Q: A loop valine sits amid the strands of this site on the head decoration protein from Hyphomicrobiales. How does the starting nanobody engage it?

Target sequence: MSAESNTQNVKVGIEQGAQRMFVKNGGTLDIEAGGVFSLGGTPFKMARGQATTVTAADTIATGLATVAAVVVSLESDPGDDPFMVSAQIGDQAGSPVAGSIIIKTWKNTGGTDPTPLAATTFAKKVNWIAFGS

Starting nanobody: QVQLQESGGGLVQAGGSLRLSCAASGNTFNIDFSGWYRQAPGKEREFVAGIFSGGRIEYADSVKGRFTISRDNAKNTVYLQMNSLKPEDTAVYYCAVRQYSPDDPGTNRAYWGQGTQVTVSS

A model of the two together, with the target as the first chain:
Amino acid sequence: MSAESNTQNVKVGIEQGAQRMFVKNGGTLDIEAGGVFSLGGTPFKMARGQATTVTAADTIATGLATVAAVVVSLESDPGDDPFMVSAQIGDQAGSPVAGSIIIKTWKNTGGTDPTPLAATTFAKKVNWIAFGS
Amino acid sequence: QVQLQESGGGLVQAGGSLRLSCAASGNTFNIDFSGWYRQAPGKEREFVAGIFSGGRIEYADSVKGRFTISRDNAKNTVYLQMNSLKPEDTAVYYCAVRQYSPDDPGTNRAYWGQGTQVTVSS
Repeated sequence: MSAESNTQNVKVGIEQGAQRMFVKNGGTLDIEAGGVFSLGGTPFKMARGQATTVTAADTIATGLATVAAVVVSLESDPGDDPFMVSAQIGDQAGSPVAGSIIIKTWKNTGGTDPTPLAATTFAKKVNWIAFGS
Repeated sequence: QVQLQESGGGLVQAGGSLRLSCAASGNTFNIDFSGWYRQAPGKEREFVAGIFSGGRIEYADSVKGRFTISRDNAKNTVYLQMNSLKPEDTAVYYCAVRQYSPDDPGTNRAYWGQGTQVTVSS
């Protein structure tokens, strides 16, 4: 058991006998262009970003070829407009945007109708994370 | 980094027409949406019309059939042709664009113009 070998000070490696892969301080695990990281034989990619709303339903290109799941949150506290944010997986076939998500914002009606309506206030920041391939 | 200048507003009689222009200058790469919004006194700013880089166009229901959005990519200018104007169309009209960051392609930002007044008299 040694954090580093006598022949070199490795920052990335596999421990002998322990079945542990490690990345130490100063090490990097880099999946270079053309490389593939897979879980259970399936390519696994993550993309993330922050979108600024321009409509109540904003299509965002993730950079993934396909999107399997998306999570979003408002950057700031909700108000009456927008009251909440949701997202759905967008077009996966490349028309109009492969690997997209759709970020939706909703306003609180208050009053006598509790049903949320599409947001009418924009320029709100939405954080997003998407997973796919 | 994007500056927007609206023009073409003014006073017009009901049933008349106006054409708004929004000229973009500065760094105009990676714009994926250009659109028009309006705000009447005491009301929320509302979406009017938008055009996406792929050519998809959206209109608010209240302006469909009366307003037409178009874009001249060579001039970095977006237009809103407003026909059959009604007193209810009176508002300050704002141009907006959405631009993706060159350093963080998952991140975008909206830029807004200062607005142009449209007044429709009965």

A: Every structure and change in binding here comes from calculations on predicted interfaces, not from measurement. Numbering is sequential along each chain, with no antibody scheme.

That valine, target V54, is surrounded by binder F33, Y37 and R98, and R98 also forms a salt bridge with target D58. Further along CDR3, the binder hydrogen-bonds to the target strand at Q50 and T52.

Q: What does T107R do in the binder's CDR3?

A: It is disfavored by the calculation. T107 hydrogen-bonds to the backbone of target Q50. The arginine variant has no reliable pose, so the cause is unclear.

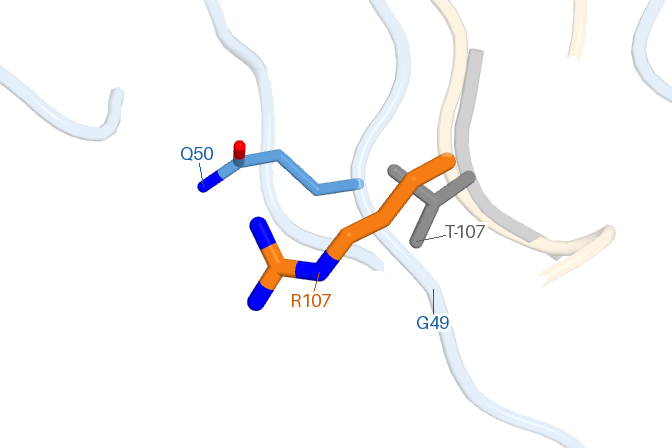
T107R beside target G49 and Q50, with the old side chain gray, the new one orange and target residues blue. Dashes in these pictures mark polar contacts in a single prediction; a bond that most other predictions lack is treated as absent in the text.

Q: And R98Q+Y100F+R109F, in the same loop?

A: This is also inferior to the start by the score. Glutamine lacks the charge for R98's salt bridge, and phenylalanine lacks the hydroxyl of Y100, which bonds to the backbone of target A61. R109 only grazes target T52. The polar losses may matter, but the variant cannot be placed with confidence.

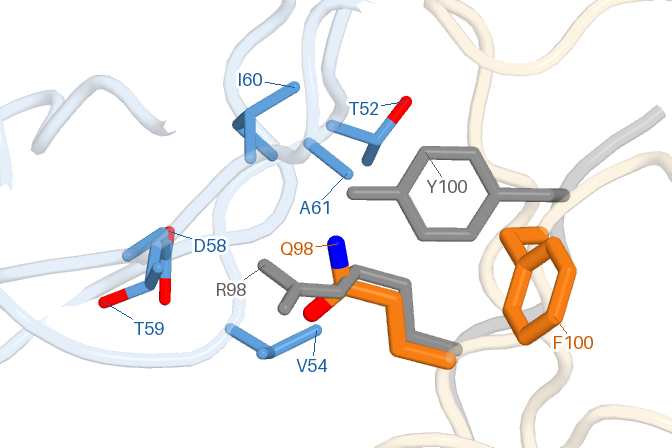
R98Q+Y100F with target T52, V54 and D58 through A61.

Q: How about S53W+G54D+Y100P?

A: It is favored and becomes the best design so far. In CDR2, S53 and G54 make no lasting contact, whereas W53 rests against target A61 and D54 brushes target T59 and V97. P100 gives up the tyrosine's contacts with target I60 and A61. Binder R56 and R98 gain hydrogen bonds to target T59 and T52, respectively. CDR2 plausibly takes over the patch that CDR3 vacates, though no mutation is isolated.

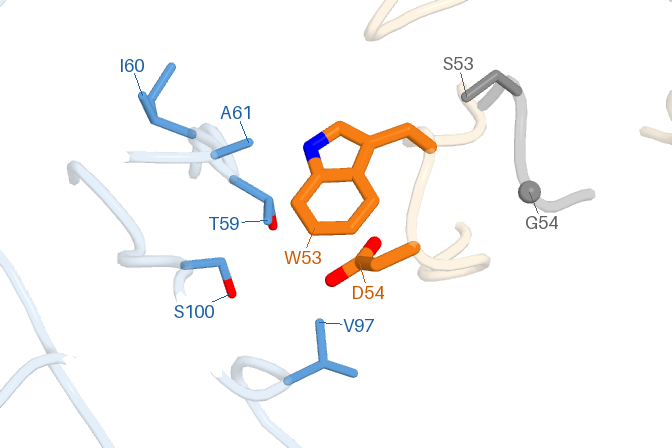
S53W+G54D near target T59, I60, A61, V97 and S100.

Q: What follows from F29D in CDR1?

A: It is computed to be unfavorable against that new design. Neither side chain steadily touches the target. Binder Y37 regains contact with target F122, but R98 loses its bond to the target's T52 backbone, suggesting an indirect effect on loop shape.

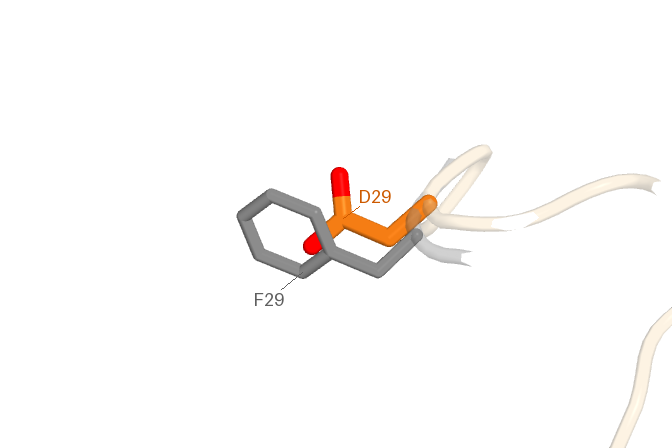
F29D, with no target residue near enough to draw.

Q: And E58D+G106S?

A: This variant is expected to be a stronger binder, and both mutations carry forward. S106 keeps glycine's backbone pairing with target Q50 and adds a hydrogen bond to target R48, while binder N108 gains one to target T52. Binder position 58 skims target T55 and A57 either way. The serine hydroxyl is a plausible contributor, but the result belongs to the pair.

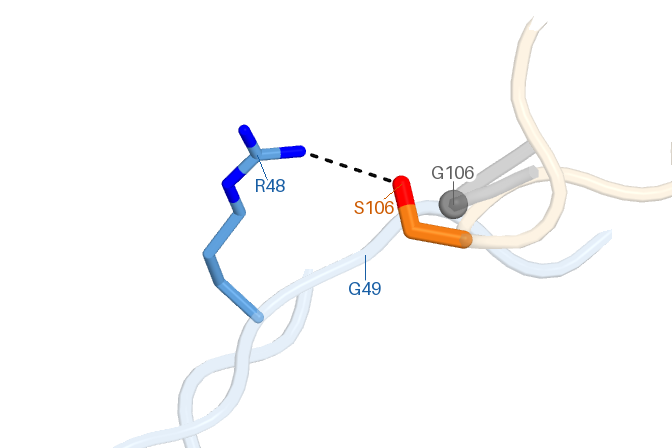
G106S beside target R48 and G49.

Q: What happens with W53T+S106G?

A: It is strongly disfavored. W53 by now lies across target T59, I60 and A61, where the smaller threonine makes no steady contact. G106 loses the bonds to target R48 and Q50, bonding to target W128 instead. A salt bridge from binder D104 to target R48 appears, evidently without compensating.

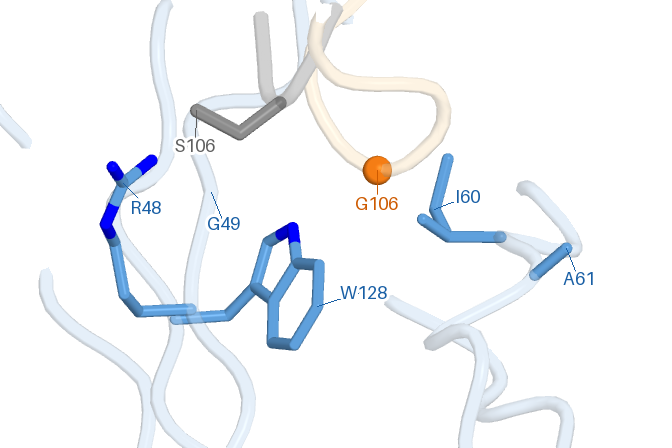
S106G with target R48, G49, I60, A61 and W128.

Q: How does R56F fare in CDR2?

A: It is inferior by the score. R56 hydrogen-bonds to target T59 and the A57 backbone. Phenylalanine cannot donate those bonds and finds no stable packing, so this position seems to need polar reach.

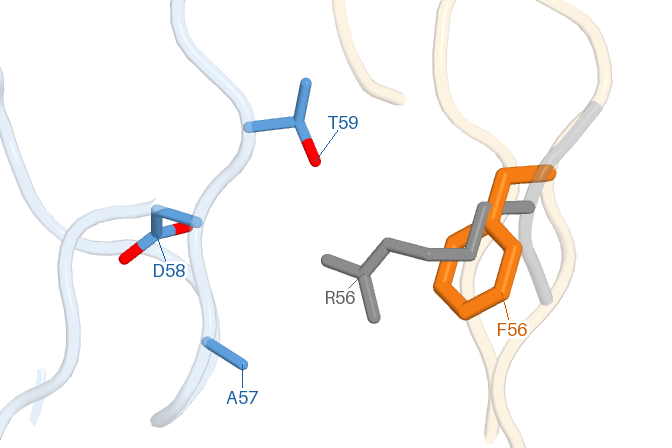
R56F near target A57, D58 and T59.

Q: What about F33L+D58P?

A: The calculation heavily disfavors it. F33 presses against target V54 and T55, while binder D58 is peripheral. Leucine may fit less well and proline may distort the backbone, but no dependable pose is available to tell.

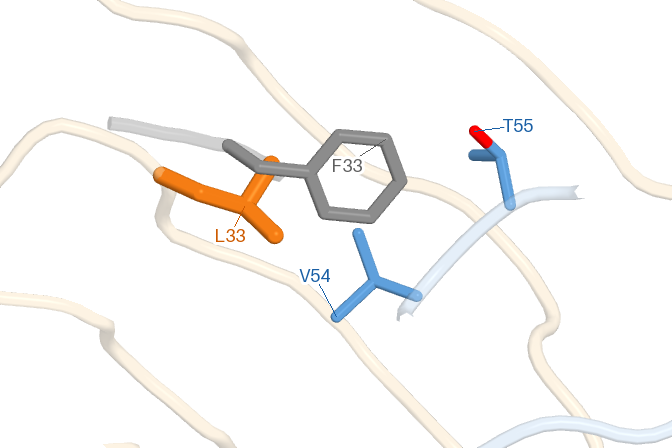
F33L beside target V54 and T55.

Q: And A110L in CDR3?

A: It is superior by the score and joins the best design so far. Alanine scarcely reaches target T52 and V54, while leucine nestles against both and A123, probably filling spare room with nonpolar surface. Binder R45 and W112 also gain contact with target F122, and binder D58 now hydrogen-bonds to target T55.

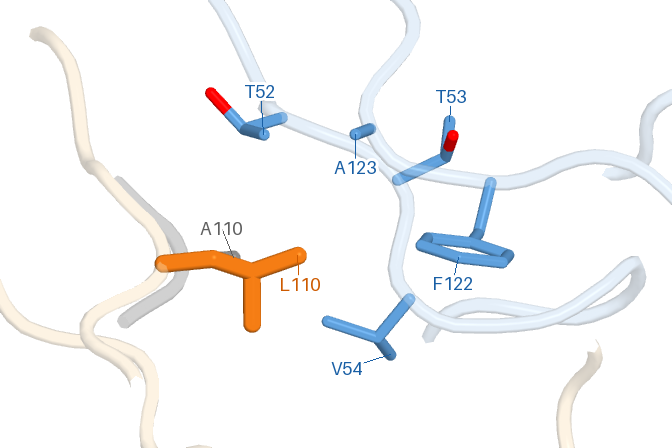
A110L among target T52, T53, V54, F122 and A123.

Q: What does F33M+S106D give?

A: A much weaker binder is expected. Methionine keeps contact with target V54 but loses T55, as does the hydrogen bond from binder D58. D106 retains the backbone pairing and forms a salt bridge with target R48. An attractive charge pair thus does not guarantee a better variant.

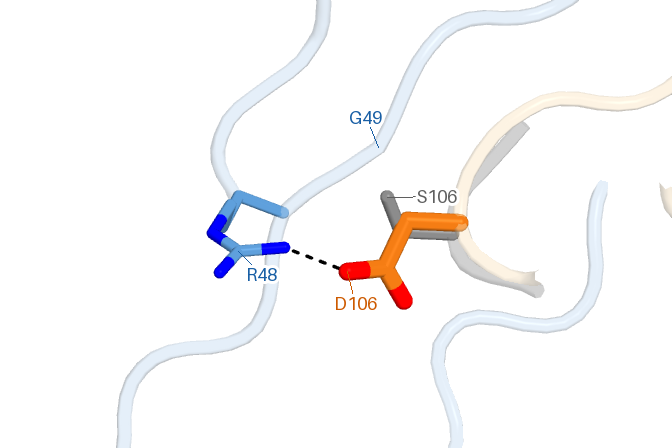
S106D beside target R48 and G49.

Q: How about F52V+R98A+R109K?

A: It is computed to be highly unfavorable. Binder F52 covers target V54, D58 and T59, and R98 engages the same stretch through packing, charge and hydrogen bonds. R109 has little contact. Shrinking F52 and R98 probably hollows out the interface, although the new pose is uncertain.

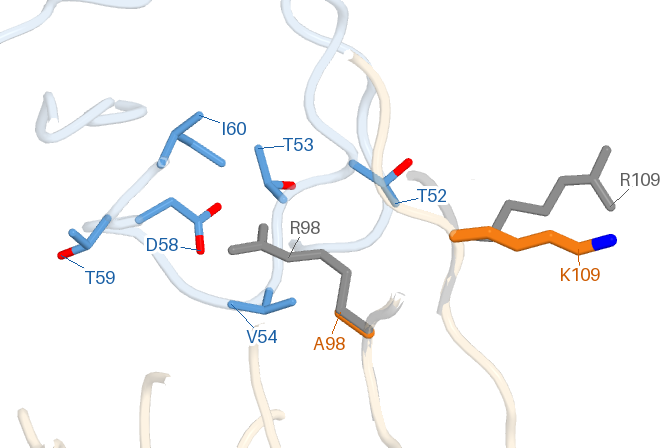
R98A+R109K laid onto the earlier design's pose, near target T52, V54, D58 and T59.

Q: And F52M+D54N+D58E, all in CDR2?

A: This is far inferior by the score. M52 only grazes the surface where the ring sits snugly, N54 shifts from target V97 to P96, and E58 loses the hydrogen bond to target T55. Binder F33 and R98 lose contacts too, so seemingly mild substitutions may together unsettle their neighbors.

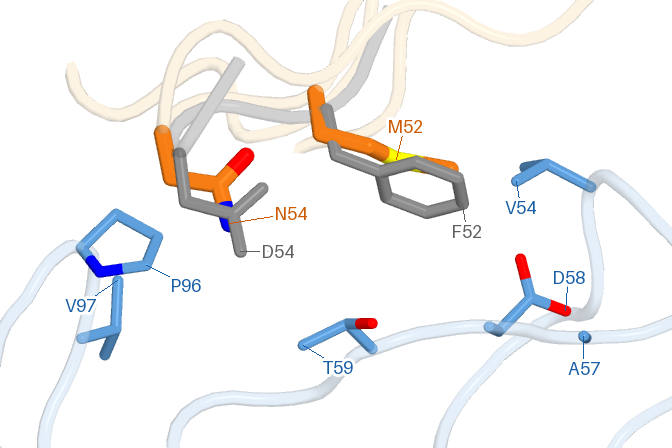
F52M+D54N with target V54, D58, T59, P96 and V97.

Q: What comes of W53S+L110A?

A: It is strongly disfavored. Serine abandons tryptophan's patch on target T59, I60, A61 and S100, and alanine retreats from target T52, V54 and A123. Binder F52 also loses packing. This fits the earlier predicted benefit of leucine alone.

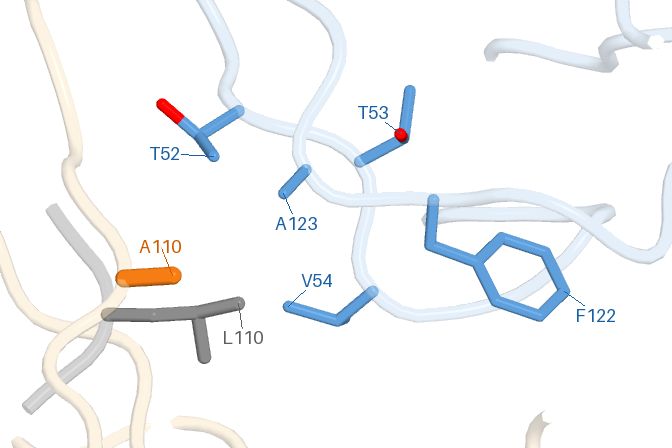
L110A among target T52, T53, V54, F122 and A123.

Q: And W53S+S106G?

A: It too is expected to bind much more weakly. The tryptophan contacts vanish, and G106 keeps its pairing with target Q50 but loses the bond to target R48. Retaining L110 is not enough to offset the pair.

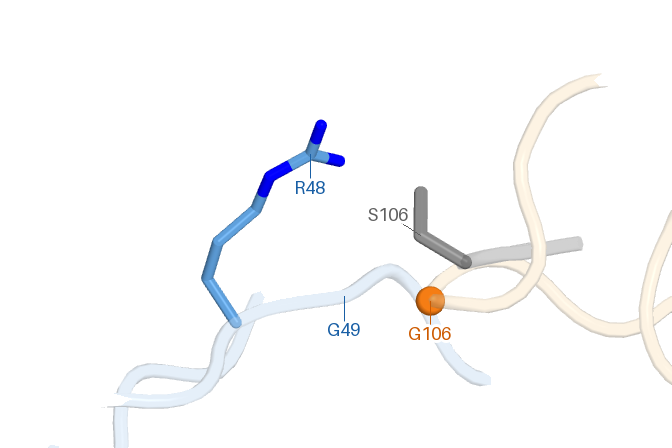
S106G beside target R48 and G49.

Q: What about W53S+R98K?

A: The calculation disfavors it by a wide margin. Besides the loss of the ring, lysine keeps the charge but lacks the branched group of arginine, which bonds to the target backbone at T52 and T59. With no trustworthy pose, either explanation is tentative.

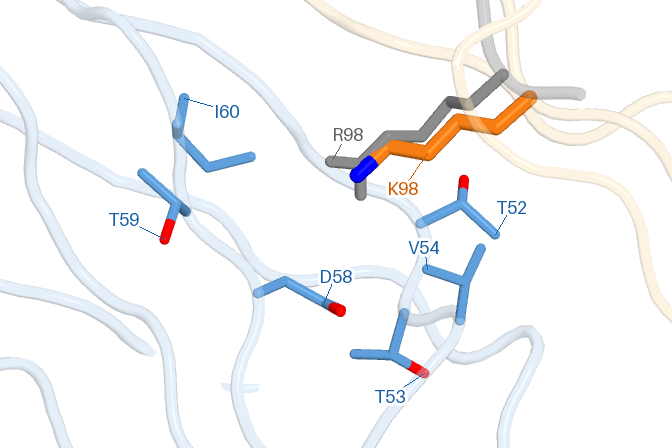
R98K near target T52, V54, D58 and T59.

Q: How does F33W+N108F+L110I compare?

A: It is computed to be unfavorable. W33 touches target V54 but no longer T55. F108 bonds through its backbone to target Q50 and T52, but lacks asparagine's side-chain bonds to T52 and its packing against target A51. I110 meets the same residues as leucine, which hints that the cost lies elsewhere.

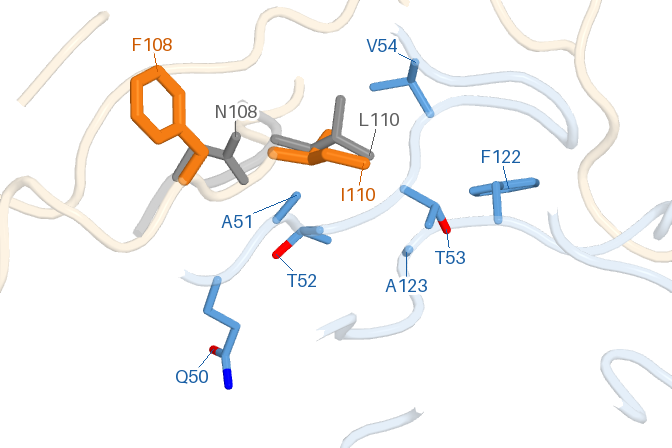
N108F+L110I along target Q50 through V54, with F122 and A123.

Q: Which design is best overall?

A: The one carrying S53W+G54D+E58D+Y100P+G106S+A110L. It is far superior to the start by the score, and its interface is predicted with confidence.

Final sequence: QVQLQESGGGLVQAGGSLRLSCAASGNTFNIDFSGWYRQAPGKEREFVAGIFWDGRIDYADSVKGRFTISRDNAKNTVYLQMNSLKPEDTAVYYCAVRQPSPDDPSTNRLYWGQGTQVTVSS

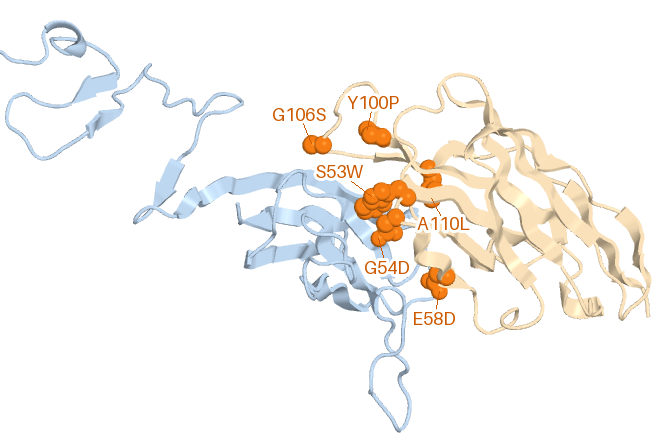
The final complex, target pale blue and binder pale orange, with side chains that differ from the start as orange spheres.

Q: What does this target want from a binder?

A: The predictions favor close packing around target V54, supplied by the binder's aromatic F33 and F52 and aliphatic L110, plus a broad ring, W53, over target T59 through A61. Binder framework residues Y37, R45 and W112 cover target F122.

They also favor matched polar groups on the binder: R98 for target D58 and nearby backbone, R56 for target T59, a short D58 for target T55, and S106 and N108 along the target's R48 to T52 strand. Single mutations support L110, R56, T107 and F29, while the other tested preferences rest on combinations.

The predictions argue against shrinking the central side chains, trading hydrogen-bonding residues for phenylalanine, replacing F33, or assuming that a residue without contacts, such as binder F29, is free to change.